Interface mutations in a minibinder against Streptomyces ketosteroid isomerase

Target, ketosteroid isomerase from Streptomyces: MTTSIRPTALDTVEAYVAALGRGDMEAVFALLDPEVEWFVPGDAALVPWAGRRTGHAAMRAWFPLLAGAGERKDFELYGMAVLGSDHVLVNGRFVFRMHATGAVYDDEFVMRFTVRDGRITAYRIYEDSLALAHAYRG

Starting binder: SAPGVEVVFVDRDGRRYTPEEIEAMLAELKRTDPEDYAVVERVMRAVAAGDDLRRALALVERALRRYPRSPFLRNLKFQVLVGLAVQ

A model of the two together, with the target as the first chain:
């Protein structure tokens, strides 16, 4: 009796990062649960892509909102940690220069993904949201 | 490592390095920057020993002040921090 082959939580997050890096948004959305919960802590009045969003329609607006705010100067991944069977932490660094202010946001982050059945059901980033707001607003 | 915890080393696109790739990367570091390699190796040993994660954290943070962009040291720090979090 064989068991079915399923992607692990790590496989899912690796595929997500790879798809996003190549700009394959069809592949990205195939990896997001239709009711995905997406949370960027912070004050949405100060940073438009901050706050909580649910589902594909909200996420189709979210990705361009972030990408349009500035220019990515660097992106590094330091590692991925799998906790249990369903959580993945991704540690890395993001350097972004804001169009509105010219300020550089140099951000070491941890992203936390929850994965069910090969799809991301929840995302939260841990980063310096005050520094982000200062960089974006001046 | 702690039960139910796995930390992997990845490239810029999130692809896991194989053990063979990591060994080749370490061999290249040893050849091109032996002082950096020696620091990385010392931190690797402290993390592998695993008996004092706070000491390992202090060691890797000192190493990162000297080599702030080392992908090895950044991954090792992440390993230590995850280990501390799940104690």
């Amino acid at each position: 009796m064989t068991t079915s082959i399923r992607p692990t939580a790590l496989d899912t997050v690796e595929a997500y990062v790879a798809a996003l890096g190549r700009g394959d948004m069809e592949a990205v959305f195939a990896l997001l649960d239709p009711e995905v919960e997406w949370f960027v802590p912070g004050d949405a009045a100060l940073v438009p892509w901050a706050g909580r969003r649910t589902g594909h329609a909200a996420m189709r607006a979210w990705f361009p909102l972030l990408a349009g705010a500035g220019e990515r100067k660097d992106f590094e991944l330091y590692g991925m940690a799998v906790l249990g069977s369903d959580h993945v932490l991704v540690n890395g660094r993001f350097v972004f220069r804001m169009h509105a202010t010219g300020a550089v946001y140099d951000d070491e982050f941890v992203m936390r993904f929850t994965v069910r059945d090969g799809r991301i059901t929840a995302y939260r980033i841990y980063e310096d949201s005050l520094a982000l707001a200062h960089a974006y607003r001046g | 490592s702690a039960p139910g915890v796995e930390v992997v080393f990845v490239d810029r696109d999130g692809r896991r390095y194989t053990p063979e790739e990591i060994e080749a990367m370490l061999a290249e570091l040893k050849r091109t920057d032996p002082e950096d390699y020696a620091v990385v190796e010392r931190v690797m040993r402290a993390v592998a020993a695993g008996d004092d994660l706070r000491r390992a954290l202090a060691l890797v943070e000192r190493a990162l002040r000297r080599y702030p962009r080392s992908p090895f040291l950044r991954n090792l720090k992440f390993q230590v921090l995850v280990g501390l979090a799940v104690q």

All structures and binding effects were predicted rather than measured, and may be mistaken.

The first candidate combined the binder mutations R12K, D13N and F78L, and its predicted affinity fell. In helix 4, F78 had covered target G79, M80, A81, L89 and N91, whereas the smaller leucine reached only G79 and N91. Loop residue K12 lacked the arginine's salt bridge to target D74 and hydrogen bond to the target F75 backbone. Either loss could have contributed, and the starting design remained the baseline.

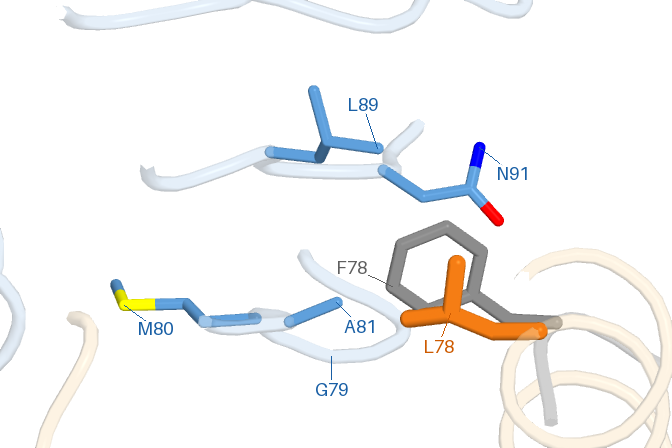
F78L beside target G79, M80, A81, L89 and N91, with the old side chain gray, the new one orange and target residues blue. Here and below, any dashes link polar atoms that lie close in one sampled model; only those that persist from model to model count as bonds in the text.

Applied to the baseline, R16E and F78M were predicted to strongly disfavor binding. No reliable pose emerged. Loop residue R16 had formed salt bridges with target D11 and E14, an acidic pair that would probably repel glutamate.

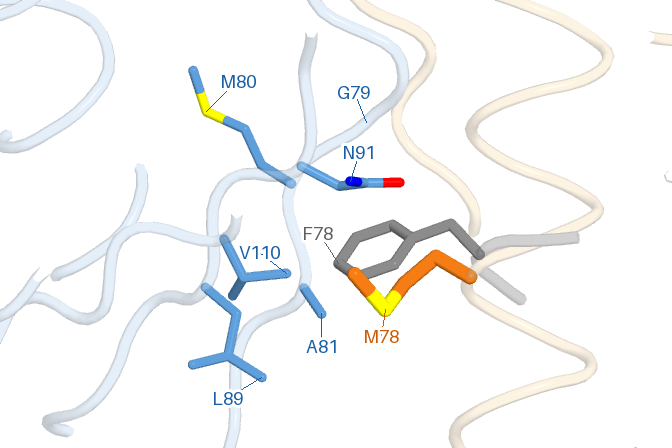
F78M, laid onto the baseline pose, near target M80, A81, L89 and N91.

Introduced into this binder, E6A, D13S and R16K were a large setback for predicted binding. The candidate could not be placed with confidence. Lysine preserved the charge of R16 but may have spanned target D11 and E14 less well than arginine's broad guanidinium group.

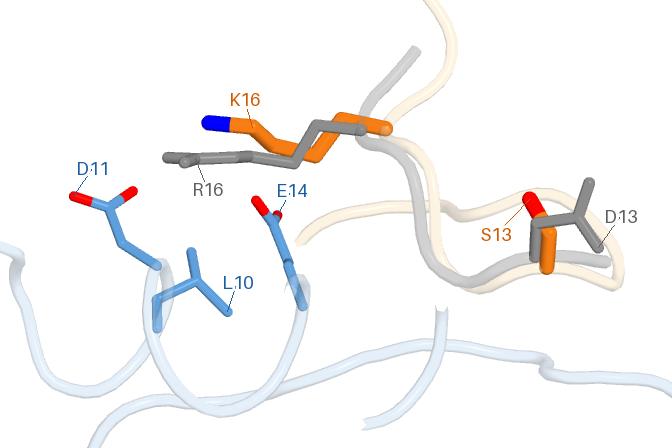
R16K and D13S with target L10, D11 and E14.

With F9W and F78V, computed affinity dropped sharply. W9 made no stable contact, and V78 touched target Y78, G79 and N91 but no longer M80, A81 or L89. Binder V7 and V8 also lost packing on target A81 and M80, respectively. Despite new contacts from binder R12 and R74, valine appeared too small for this hydrophobic patch.

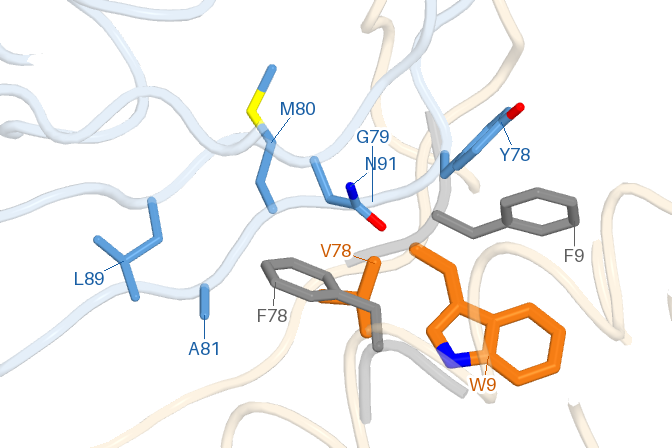
F78V and F9W with target Y78, G79, M80, A81, L89 and N91.

On the same baseline, E6V and D13P were modelled as strongly unfavorable to binding. The pose became uncertain. E6, in strand 1, had paired its backbone with target V82, which valine could in principle also do, and loop residue D13 had only grazed the target. These contacts did not explain the result.

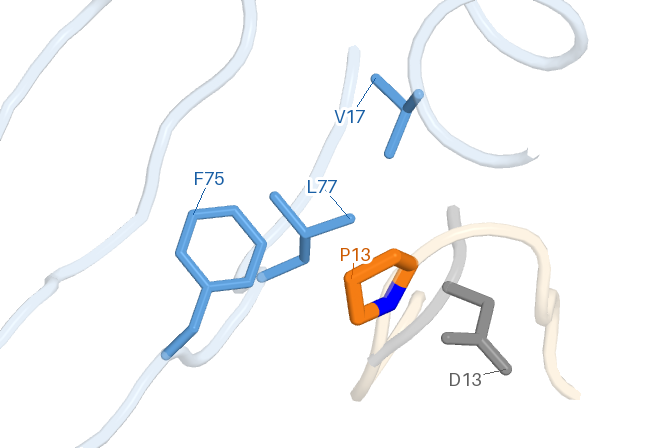
D13P with target V17, F75 and L77.

E6M and D13E were a major predicted setback for binding. No dependable pose was found, although position 13 kept its charge and avoided proline's backbone constraint. This hinted that glutamate at 6 or the precise shape of aspartate at 13 mattered beyond direct contacts.

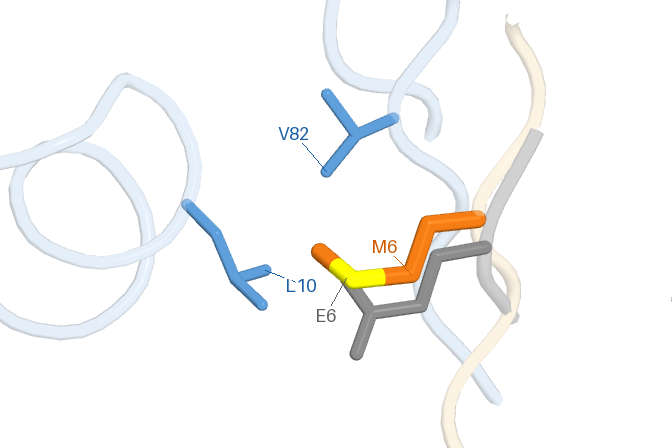
E6M with target L10 and V82.

For V5Y with R12K, predicted affinity rose, and the candidate became the baseline. In strand 1, Y5 lay against target L83 as valine had, perhaps burying more surface with its ring. K12 again gave up the bonds to target D74 and F75. Those bonds therefore seemed dispensable, which shifted suspicion for the first candidate's decline toward F78L or D13N.

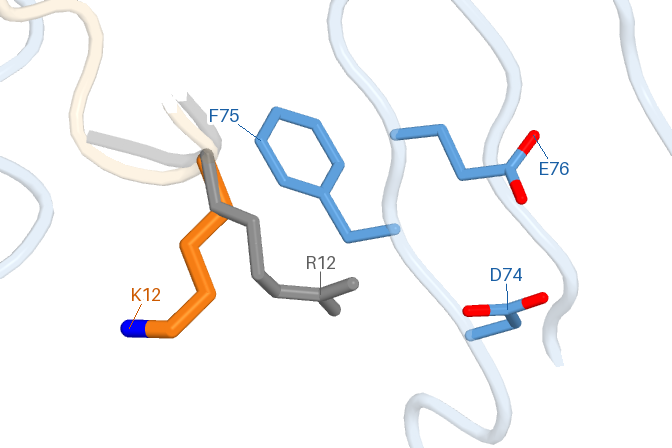
R12K with target D74, F75 and E76.

Applied to this baseline, V10I and P71Q favored binding in the prediction, and both were carried forward. The larger I10 extended loop packing from target L77 and M80 to include Y78 and G79. In helix 4, Q71 hydrogen-bonded to the target L77 backbone, where proline had made no lasting contact. Binder K12 gained a backbone bond to that same residue and packing on target E76, while binder V7 lost its packing on target A81. Either mutation could have supplied the gain.

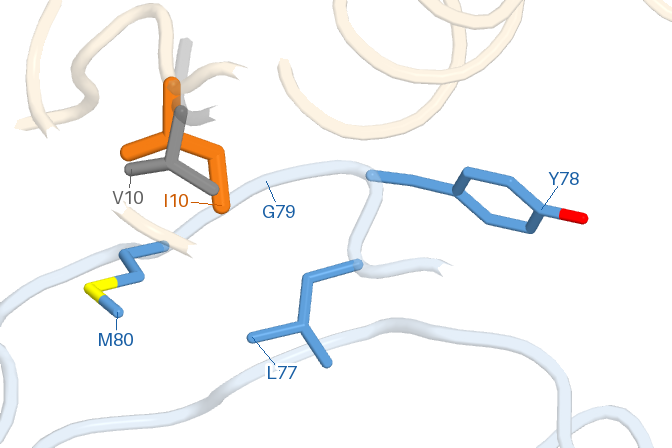
V10I with target L77, Y78, G79 and M80.

Introduced together, K12G and R16W were a severe setback for modelled binding. No trustworthy pose remained. Tryptophan could not replace the salt bridges to target D11 and E14, and glycine removed the side chain resting on target E76, possibly loosening the loop as well.

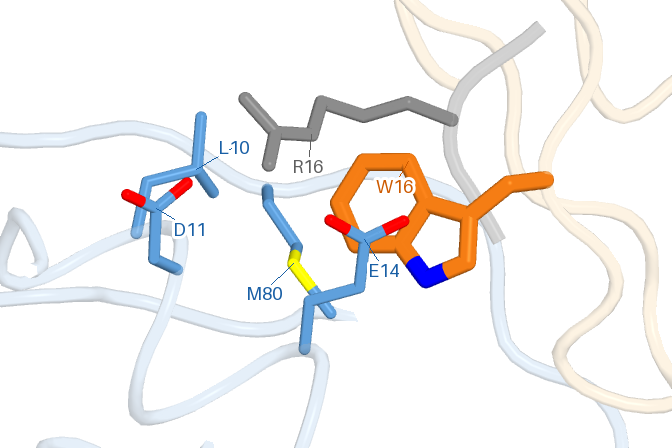
R16W, laid onto the baseline pose, near target L10, D11, E14 and M80.

The candidate carrying E6Y, G14Y and V82F had lower predicted affinity. It adopted a different pose, without the backbone bond from position 6 to target V82. Binder V82, in helix 4, had rested on target A81, but F82 met target V17, F75, M80 and V90, while loop residue Y14 met target Y78. The added aromatic contacts apparently did not make up for the original arrangement.

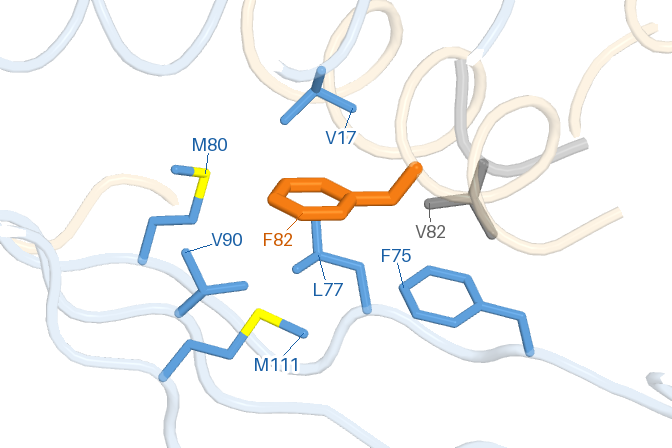
V82F, with the old binder laid onto the new pose, near target V17, F75, M80 and V90.

Applied to the baseline, I10H and K12M were expected to weaken binding greatly. H10 gained a hydrogen bond to target E14 but left Y78 and G79, and M12 lost the backbone bond to target L77. Binder V8 also stopped packing against target M80. A polar ring seemed less suited to this stretch of target strand than a branched aliphatic side chain.

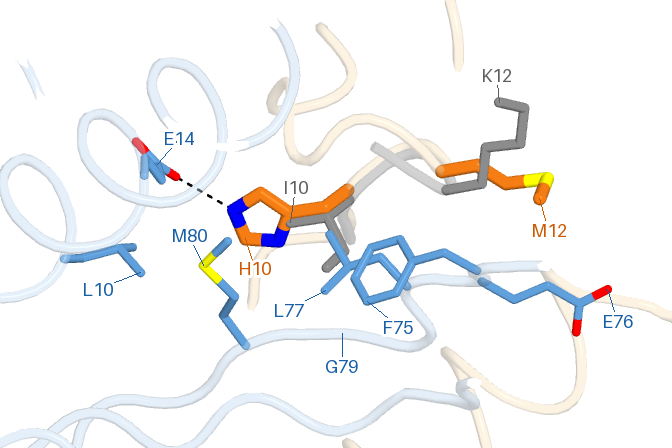
I10H and K12M with target E14, E76, L77, G79 and M80.

Introduced into this binder, G4D, D11S and E35A were an improvement for predicted binding and gave the next baseline. In the loops, D4 kept glycine's backbone bond to target G84, and S11, like aspartate, only brushed target L77. Position 35, in helix 2, had no consistent contact before or after. Binder N75 and F78 even lost some packing, so the contacts did not account for the gain.

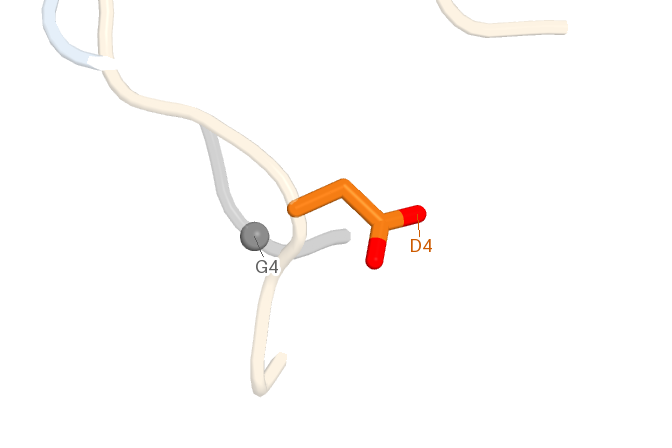
G4D, with no target residue close enough to be drawn.

With A2L, Y17P and N75S, predicted affinity fell steeply. Neither position 2 nor 17 engaged the target. In helix 4, S75 still hydrogen-bonded to the target Y78 backbone but lost the backbone-to-backbone bond that N75 had made there, and binder K12 lost its bond to target L77. The shorter serine, or a proline next to binder R16, may have disturbed this pairing.

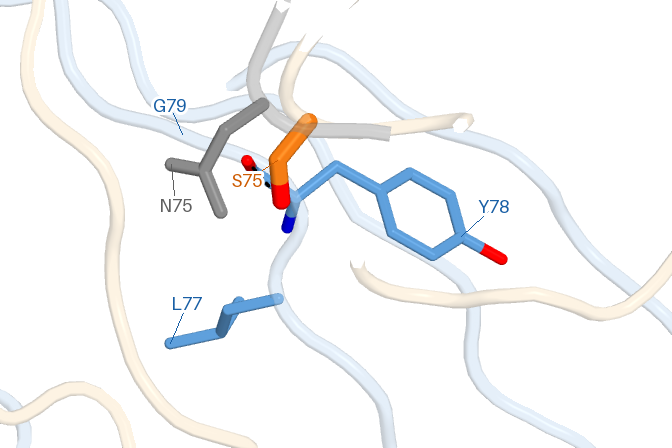
N75S with target L77, Y78 and G79.

Made on the baseline, V7P and N75F were computed to strongly disfavor binding. The pose changed, and F75 lay against target L77 and M80 instead of hydrogen-bonding to Y78. Phenylalanine lacks asparagine's polar amide, and proline may also have distorted strand 1.

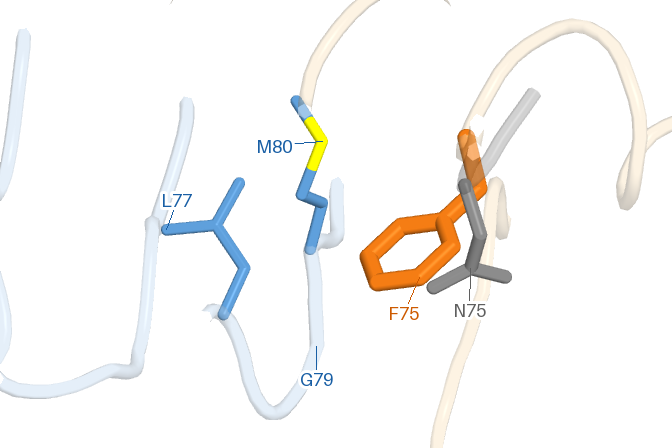
N75F, with the old binder laid onto the new pose, near target L77, G79 and M80.

R69K and Q71R were a setback for predicted binding. R71 kept the bond to the target L77 backbone and formed a salt bridge with target E76, while loop residue K69 made no stable contact. However, binder R74 lost its own bridge to target E76, and binder N75 its backbone pairing with target Y78. The new arginine seemed to compete for a partner already taken.

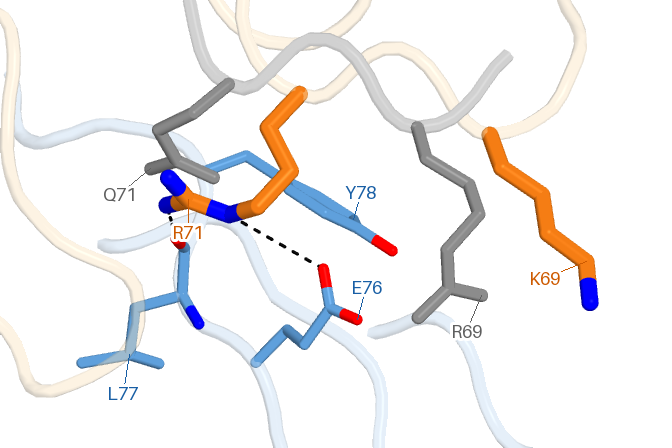
Q71R and R69K with target E76, L77 and Y78.

For E6D with K12Q, computed affinity went down. The shorter D6 kept the backbone bond to target V82 but no longer packed against it. Q12 hydrogen-bonded to the target L77 backbone in place of the earlier backbone pairing, and binder Q71 and R74 lost their links to target L77 and E76, respectively. Modest substitutions thus appeared able to unsettle this polar network.

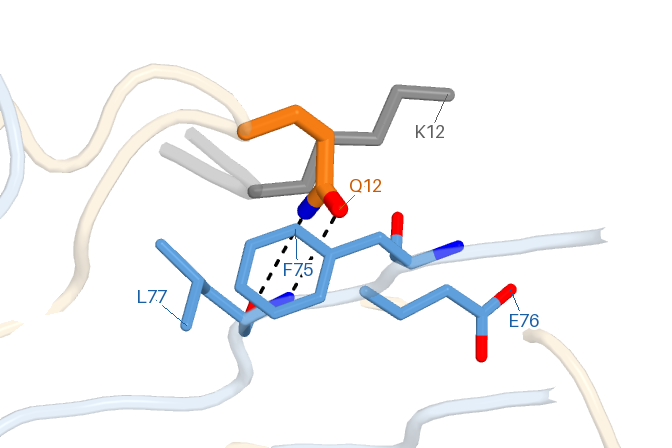
K12Q with target F75, E76 and L77.

Applied to the baseline, E6L and I10W were highly unfavorable to modelled binding. The binder had no well-defined placement. Tryptophan may have been too bulky for the space isoleucine filled along target L77 to M80, although every earlier candidate altered at position 6 had also declined.

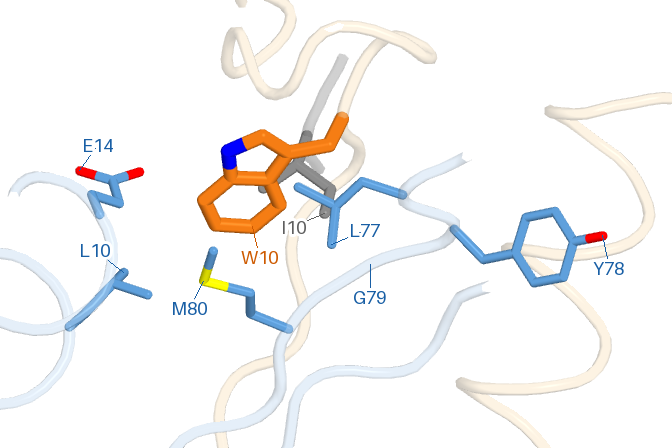
I10W with target L77, Y78, G79 and M80.

Introduced together, V7A, S11H and R16Y were a large predicted setback for binding. The pose was unresolved. V7 and S11 had made only marginal contact, so losing the R16 salt bridges to target D11 and E14 was the most plausible cause.

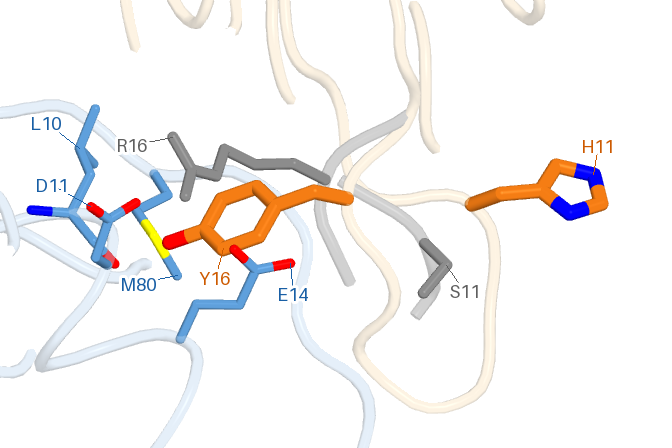
R16Y and S11H, laid onto the baseline pose, near target L10, D11, E14 and M80.

With E6D and D13Y, predicted affinity was far lower. The pose shifted, D6 scarcely reached target V82, and Y13 found no stable partner. Binder R74 lost its bridge to target E76 and binder N75 its backbone pairing with target Y78, suggesting that the disturbance spread to helix 4.

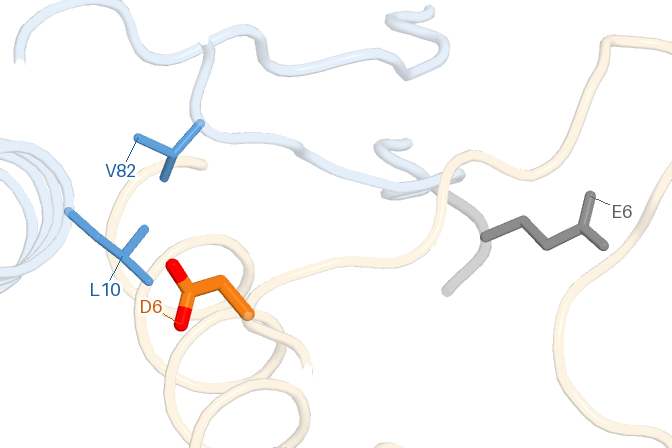
E6D, with the old binder laid onto the new pose, near target L10 and V82.

The best design overall carried G4D, V5Y, V10I, D11S, R12K, E35A and P71Q. Its predicted binding was far better than that of the starting binder, and its interface was modelled with confidence.

Final binder: SAPDYEVVFISKDGRRYTPEEIEAMLAELKRTDPADYAVVERVMRAVAAGDDLRRALALVERALRRYPRSQFLRNLKFQVLVGLAVQ

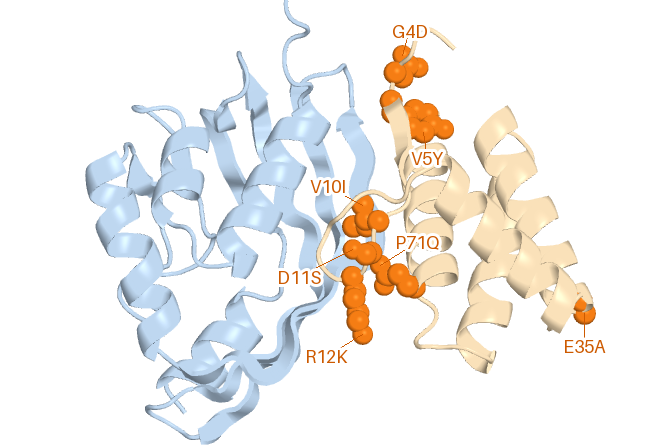
The final complex, with the target pale blue, the binder pale orange and side chains that differ from the start as orange spheres.

The predictions favored a binder that followed the target backbone from L77 to G84, with hydrogen bonds from binder D4, E6, V8, K12, Q71 and N75. Around these, they favored hydrophobic side chains of suitable size: Y5 on target L83, V8 on target L10 and M80, I10 along target L77 to M80, aromatic F78 over target G79, M80, L89 and N91, and compact V82 on target A81. Acidic sites were best met by R16 at target D11 and E14 and by K12 and R74 at target E76, with neutral amides nearby at binder positions 71 and 75.

The predictions disfavored candidates that replaced binder R16, even with lysine, or that had a non-aromatic residue at 78, a ring at 10 or 82, a competing arginine at 71, or a substitute for N75. The same held for new prolines and for changes to binder E6 or D13, despite the latter's slight contact. Because every candidate carried several mutations, these preferences for individual positions remained inferences.